Biochemist: How does a small helical binder grip a surface made largely of loops, where exposed backbone and charged side chains lie beside hydrophobic patches? That is the problem at this site on CutC, a PF03932 family protein from Xanthomonas campestris pv. campestris.

The target sequence is: MGLEVAADSVGSALAAQDGGAIRVELCGGLDGGGLTPSFGTLAVVRERLQIPLYVLIRPRVGDFVFDAAEVEVMRRDVEQCVRLGCDGVVLGALDPQGQVDLPAMRALIEAAGTLGVTFHRAIDVSADPARVLEDAITLGCERVLTSGARASALEGVETIAALVRQAGERISIMPGAGVSAANVQALRAGTGAREFHASARGPVAAQVHAPHPYITDLGGDYQRTDVARVRSIVQLLQTA

The starting minibinder, 63 residues long, is: MSEETIETFRANLRRILEMLERGGEAARAKARRMLRNLVKKYRALHGITPEMEREIREVEREL

Modelled complex:
């Protein structure tokens, strides 16, 4: 029973570890759903993090239908994770019909070599999550991250539970989206999942005190992983 | 199975042994995960030949 934390900075990754996470999913730009982290972020986190490090491979915002150039970007980012000794990658590619893009996924998973693979929330925007689950199993993924095709895991609890039953012991189903201390025990009871995914972020006040009243897209408060929030979720997962 | 696929498989087995050589419980645990992941992928994407099975068992003995 454990918590994966999505982190979009060195500080957040280390806070996740200090709070008792079993794994970090490192990304960039978490406010936009997350993208592949910069090499610098990845390198520093690899040097300092002692728990398993999984890396989001997502080259741009928008849907998960990637052209050949975008898949090549993803392959190179996967290869970088292998060279740096990461523990896994987080992937998902769909075709225009909303089915798994099997050629792209096979190429990316092969490039991942010894790394574990999580199939991410592309399943939640697919045409048939039950079919995507079978494809993830057939592709050799360790885990599927899902909100049950709903805006939050709590809203998707029934679909997630159905996926847990379908998966059996073949693959881990990990609920994500809006997971917090307020709902993680209900999610555990309702889904039967053994791993959970949260960003566990709290607000951070901007440090520049000078006003910038005309700039709304830069320089403001932001969010980062909060050790106490991570610890609260972890402790609730450890109590029956 | 192509010659390139087998060479890649063996390169990945060498990477696992290199991880184990770093020493300690953390490196051994990681090497075990790496082997599990590699075997799972190759079984899924390519199949595992008897020769590959023997090579996997050789690495398992070190873990």
């Amino acid at each position: 029973m454990g918590l994966e934390v999505a982190a979009d900075s060195v500080g957040s990754a280390l806070a996740a570890q200090d709070g008792g996470a079993i794994r970090v999913e490192l990304c960039g730009g978490l406010d936009g759903g997350g993208l592949t982290p910069s090499f610098g972020t990845l390198a520093v986190v690899r040097e300092r993090l002692q728990i398993p490090l999984y890396v989001l491979i997502r080259p741009r915002v928008g849907d998960f239908v990637f052209d050949a150039a975008e898949v090549e970007v993803m392959r190179r980012d996967v290869e970088q994770c292998v060279r740096l000794g990461c523990d896994g990658v987080v992937l998902g590619a769909l075709d225009p019909q909303g089915q798994v893009d099997l050629p792209a996924m096979r190429a990316l998973i092969e490039a991942a070599g010894t790394l574990g693979v999580t199939f991410h929330r592309a399943i939640d925007v697919s045409a048939d999550p039950a079919r995507v689950l079978e494809d993830a199993i057939t592709l050799g993924c360790e885990r599927v991250l899902t909100s049950g095709a709903r805006a939050s895991a709590l809203e998707g609890v029934e679909t997630i539970a159905a996926l847990v039953r379908q998966a059996g012991e073949r693959i881990s189903i990990m609920p994500g989206a809006g997971v917090s201390a307020a709902n993680v025990q209900a999610l555990r009871a309702g889904t039967g999942a053994r791993e959970f995914h949260a960003s566990a972020r709290g607000p951070v006040a901007a440090q520049v005190h000078a006003p910038h009243p005309y700039i709304t897209d830069l320089g403001g408060d932001y969010q980062r992983t909060d050790v106490a929030r991570v610890r609260s979720i972890v402790q609730l997962l450890q109590t029956a | 199975m192509s010659e390139e696929t087998i060479e890649t498989f063996r390169a990945n087995l060498r990477r696992i042994l290199e991880m184990l050589e770093r020493g300690g419980e953390a490196a051994r645990a990681k090497a075990r995960r790496m082997l599990r992941n590699l075997v799972k992928k190759y079984r899924a994407l390519h199949g595992i030949t008897p020769e590959m099975e023997r090579e996997i068992r050789e690495v398992e003995r070190e873990l």

Structural biologist: The binder's second helix makes most of the contacts, with help from the first. All structures and changes in binding here are predictions, not measurements. Each round is compared with the template, the best design so far.

Biochemist: Tighter or looser binding after K40->R?

Structural biologist: Tighter, by prediction. On the second helix, lysine rests against target G140 and hydrogen-bonds to the backbone of target C141. Arginine gives up that bond but reaches target E142 as well as G140, and its broad, positive guanidinium group plausibly suits that acidic neighbour. R40 enters the template.

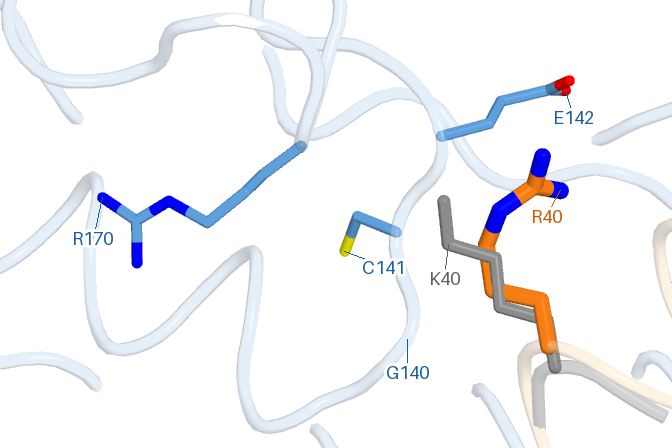
K40->R, with the old side chain in gray, the new one in orange, and target G140, C141, E142 and R170 in blue. In every panel, a dashed line is a polar contact in that particular model; the text follows the consensus of the predictions, so the two can differ.

Biochemist: Could you help me understand how T5->V with A26->R affects recognition of the target?

Structural biologist: Predicted recognition looks essentially the same. Position 5, on the first helix, makes no lasting contact either way. Unlike alanine, R26 on the second helix touches and hydrogen-bonds to target Q50, but the pair brings no net gain and neither is kept.

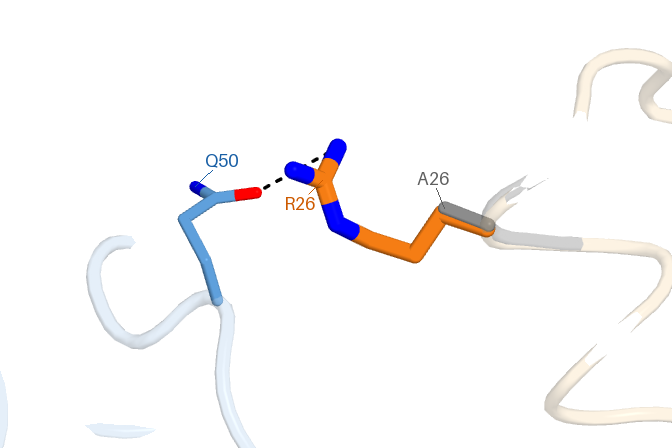
A26->R beside target Q50.

Biochemist: How would binding shift if the binder took on K41->W?

Structural biologist: It is predicted to weaken greatly. Lysine, on the second helix, lies against target I109 and hydrogen-bonds to the backbone of target G113 and L115. Tryptophan adds packing against target E110 and G113 but loses the L115 bond. I infer that a bulky ring fits poorly where a slender chain reaches the loop backbone. K41 stays.

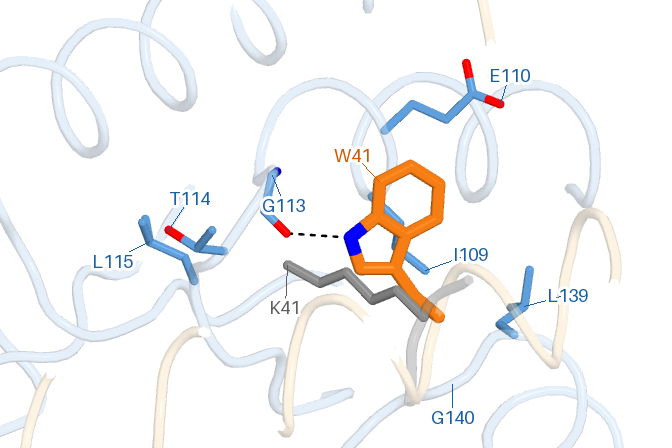
K41->W among target I109, E110, G113 and L115.

Biochemist: Any binding benefit from R33->K?

Structural biologist: No predicted benefit, and no harm. This second-helix residue trades a salt bridge with target D87 for one with target E142, plus a hydrogen bond to target Y54. The exchange seems even, and the template keeps arginine.

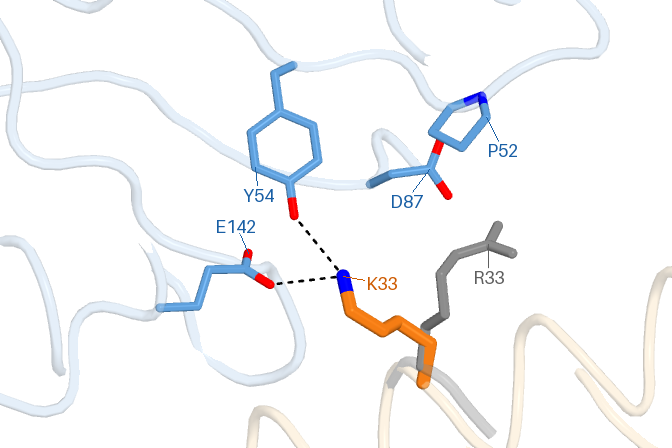
R33->K with target Y54, D87 and E142.

Biochemist: Is binding tighter or looser with I16->V?

Structural biologist: Neither, really, in the prediction. Isoleucine on the first helix sits against target T114, while the shorter valine only grazes it. That contact apparently contributes little, and the template is unchanged.

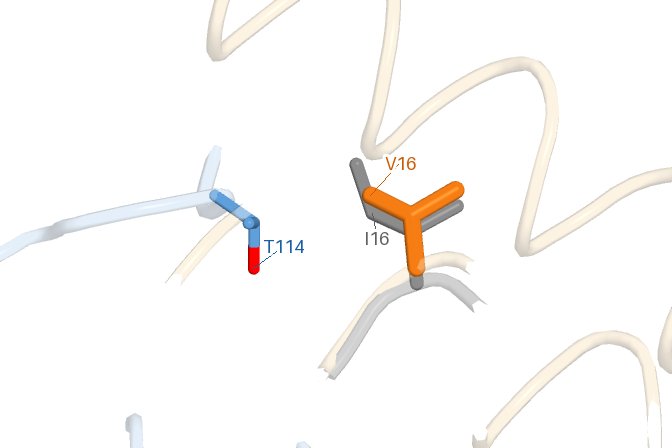
I16->V beside target T114.

Biochemist: I wonder what K30->N together with A44->T does to recognition.

Structural biologist: Predicted recognition suffers badly. Both lie on the second helix. N30 loses lysine's salt bridge to target D87 and its hydrogen bond to the backbone of target G85, though it also escapes the like charge of target R46. T44 gains packing and a backbone hydrogen bond at target T138, which alanine only brushes. Lost charge pairing, crowding at 44, or both could be responsible. Neither substitution is kept.

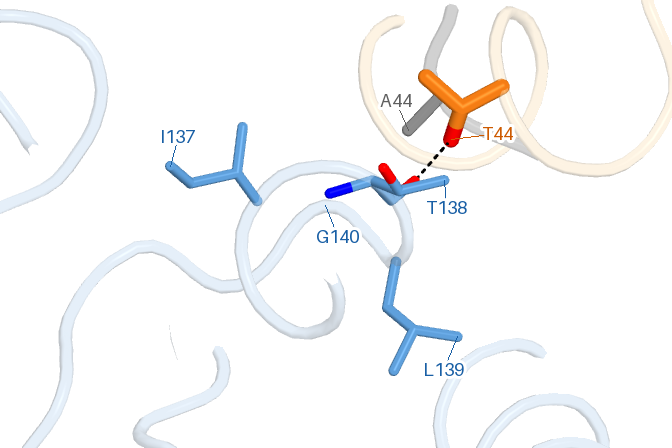
A44->T with target I137, T138, L139 and G140.

Biochemist: Would binding shift with L45->W?

Structural biologist: The prediction is that it would not. Leucine, late in the second helix, contacts target E110 and L139. Tryptophan also covers target R106 and I109 and bonds to the L139 backbone. However, binder H46 loses its hydrogen bond to target E110, and binder K41 switches backbone partners from target L115 to I109. Gains and losses may cancel, and leucine stays.

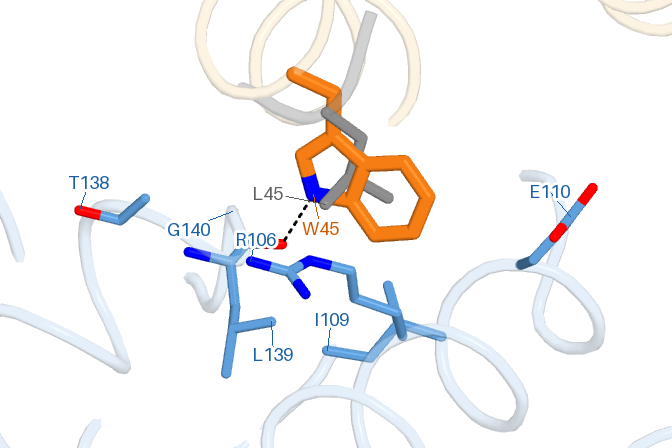
L45->W among target R106, I109, E110 and L139.

Biochemist: Does M34->A bring any benefit?

Structural biologist: Neither benefit nor harm is predicted. Methionine on the second helix leans on target T114. Alanine hardly reaches it, and binder N37 loses its hydrogen bond to that residue's backbone. Both contacts seem dispensable here, but the template retains methionine.

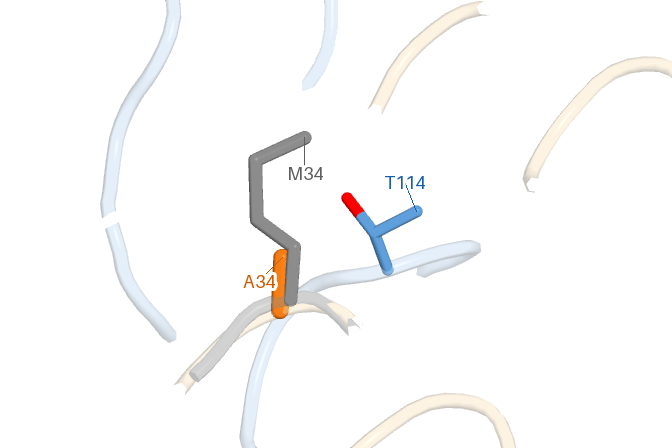
M34->A beside target T114.

Biochemist: Tighter or looser after M34->H and R40->N?

Structural biologist: Looser, as modelled. Histidine keeps contact with target T114 and adds hydrogen bonds to it and to target D87. N40 loses target E142 and scarcely meets G140, although binder R36 now pairs with E142. Binder N37 also loses its backbone bond to target T114. Removing R40 is a plausible cause, but this round cannot separate the substitutions, and both are dropped.

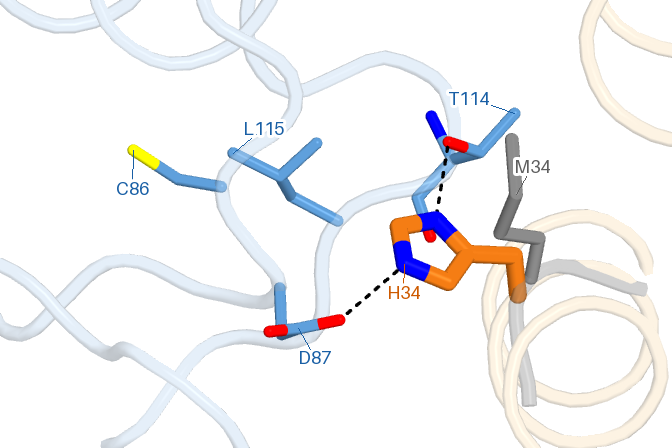
M34->H with target D87 and T114.

Biochemist: What is the effect of H46->Y on recognition?

Structural biologist: It looks much the same in the prediction. Either ring at this second-helix position hydrogen-bonds to target E110, so tyrosine seems to do histidine's job. H46 remains.

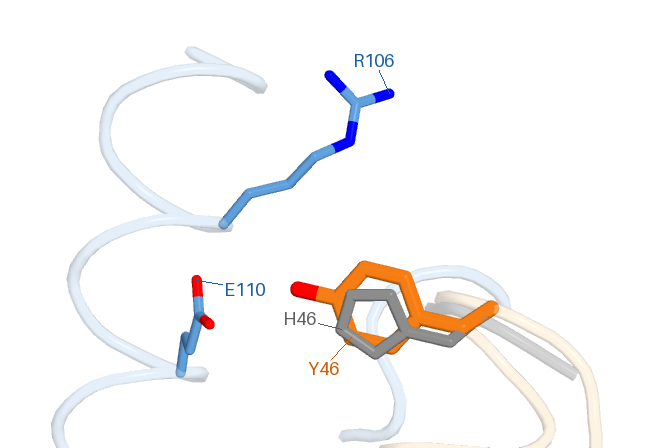
H46->Y with target R106 and E110.

Biochemist: How would binding respond to M34->S?

Structural biologist: It is not expected to shift. Like alanine, serine makes only glancing contact with target T114, and binder N37 again loses its bond there. A small side chain appears tolerated whether polar or not. The template stands.

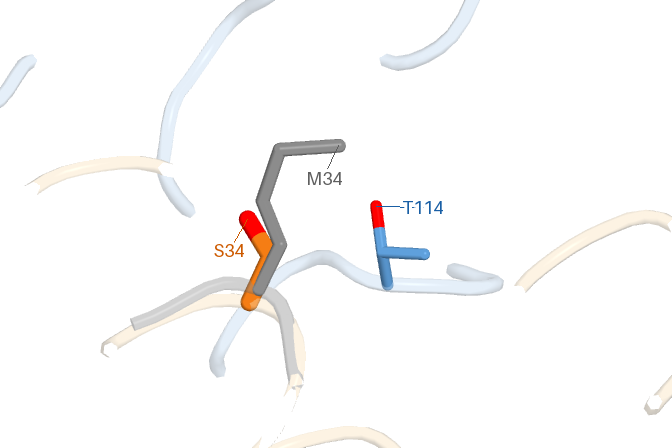
M34->S beside target T114.

Biochemist: Any benefit from A26->R combined with K41->Q?

Structural biologist: Yes, a slight predicted benefit. R26 again hydrogen-bonds to target Q50. Glutamine, slender and polar, preserves lysine's packing on target I109 and its backbone bond to target L115, though not the one to G113. Binder A44 settles against target L139, while binder L45 moves from there to target I109. Neither substitution appears alone, so I cannot assign the credit. Both join the template.

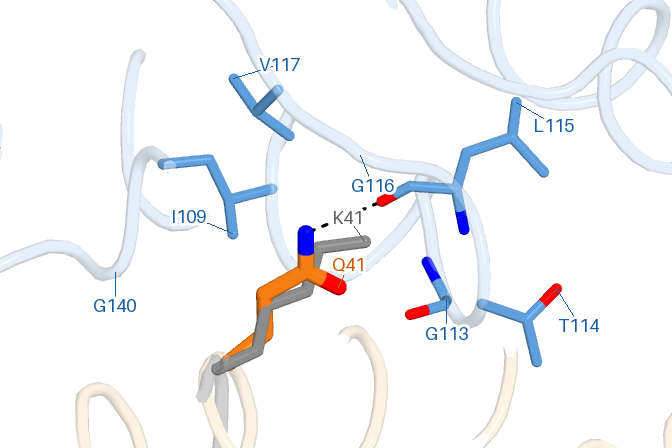
K41->Q among target I109, G113 and L115.

Biochemist: Does R15->L make binding tighter or looser?

Structural biologist: Neither, by prediction. Arginine on the first helix touches target V82, whereas leucine finds no steady partner. Binder R36 gains a salt bridge to target E142, which may compensate, or the lost contact may matter little. R15 stays.

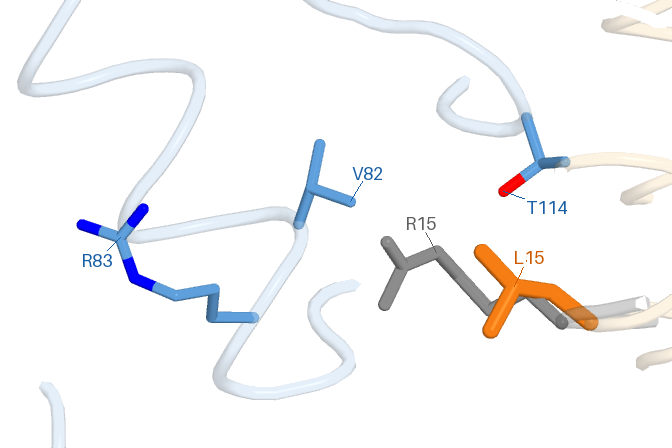
R15->L with target V82, R83 and T114.

Biochemist: Help me understand what A44->I does to recognition.

Structural biologist: Predicted recognition suffers severely. Both side chains contact target L139, and the only loss is the packing of binder N37 against target G116, so the contacts hardly explain such a drop. Threonine here also belongs to a much poorer design, which suggests too little room for a beta-branched residue. Alanine stays.

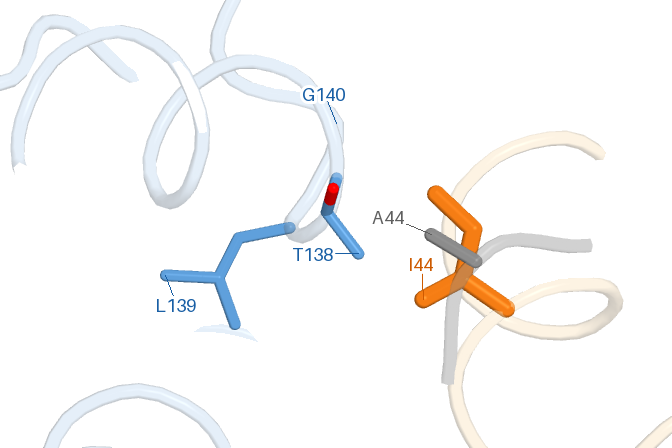
A44->I with target T138, L139 and G140.

Biochemist: How would binding shift if the present template took on I16->V?

Structural biologist: Again, no real shift is predicted. Valine largely withdraws from target T114, while binder N12 picks up contact with target G113. The template keeps isoleucine.

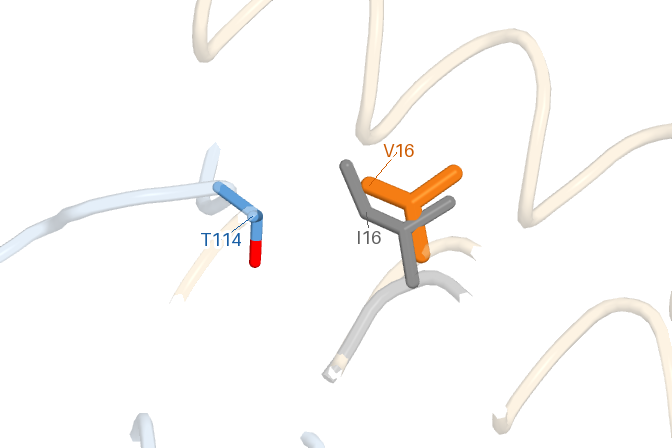
I16->V next to target T114.

Biochemist: Any binding benefit from Y42->T?

Structural biologist: Yes, a predicted benefit. Tyrosine on the second helix only skims target E110, and threonine has no steady target contact. Nearby, though, binder Q41 gains a hydrogen bond to the backbone of target G113, and the backbone of binder L45 gains one to target R106. Removing the ring may let the helix seat better. T42 is carried forward.

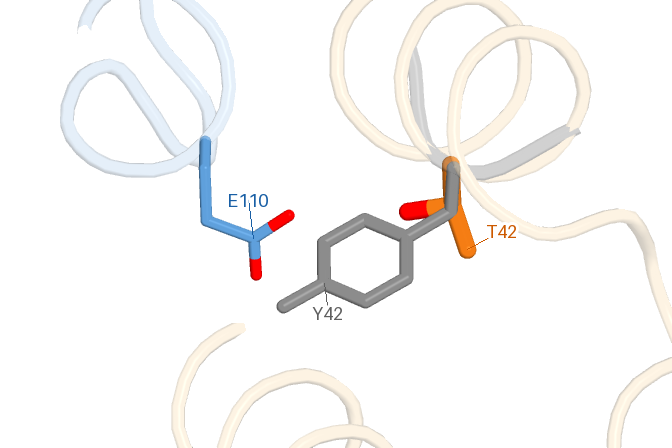
Y42->T with target E110.

Biochemist: Which design comes out best overall?

Structural biologist: The one carrying A26->R, K40->R, K41->Q and Y42->T. It is predicted to bind far better than the starting design, and its interface is modelled with confidence.

Its sequence is: MSEETIETFRANLRRILEMLERGGERARAKARRMLRNLVRQTRALHGITPEMEREIREVEREL

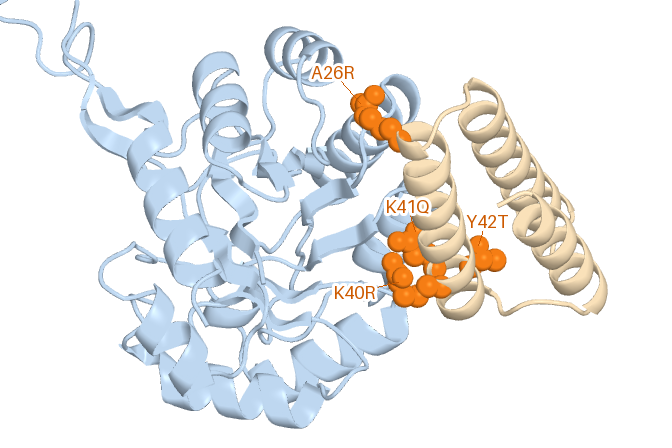
The whole final complex, with the target in pale blue, the binder in pale orange, and side chains that differ from the start as orange spheres.

Biochemist: So what does this target want from a binder?

Structural biologist: The predictions favor a helix that offers slim polar side chains to exposed loop backbone, as binder N37 does at target T114 and binder Q41 at target G113 and L115. They also favor positive charges facing the acidic residues: R40 at target E142, and K30 and R33 at target D87, although lysine serves at 33 and K30 is never changed alone. Position 44 appears to need a small residue against target L139. Position 45 accepts leucine or tryptophan over target R106, I109 and E110, and 46 accepts either hydrogen-bonding ring facing E110. Just off the interface, threonine is preferred to tyrosine at 42.

Binder positions 15, 16 and 34 look tolerant. The predictions argue against a bulky ring at 41 or a beta-branched residue at 44 and, less certainly, against removing the charge at 30 or 40. At this site they favor side chains that fit over those that merely touch more of the target.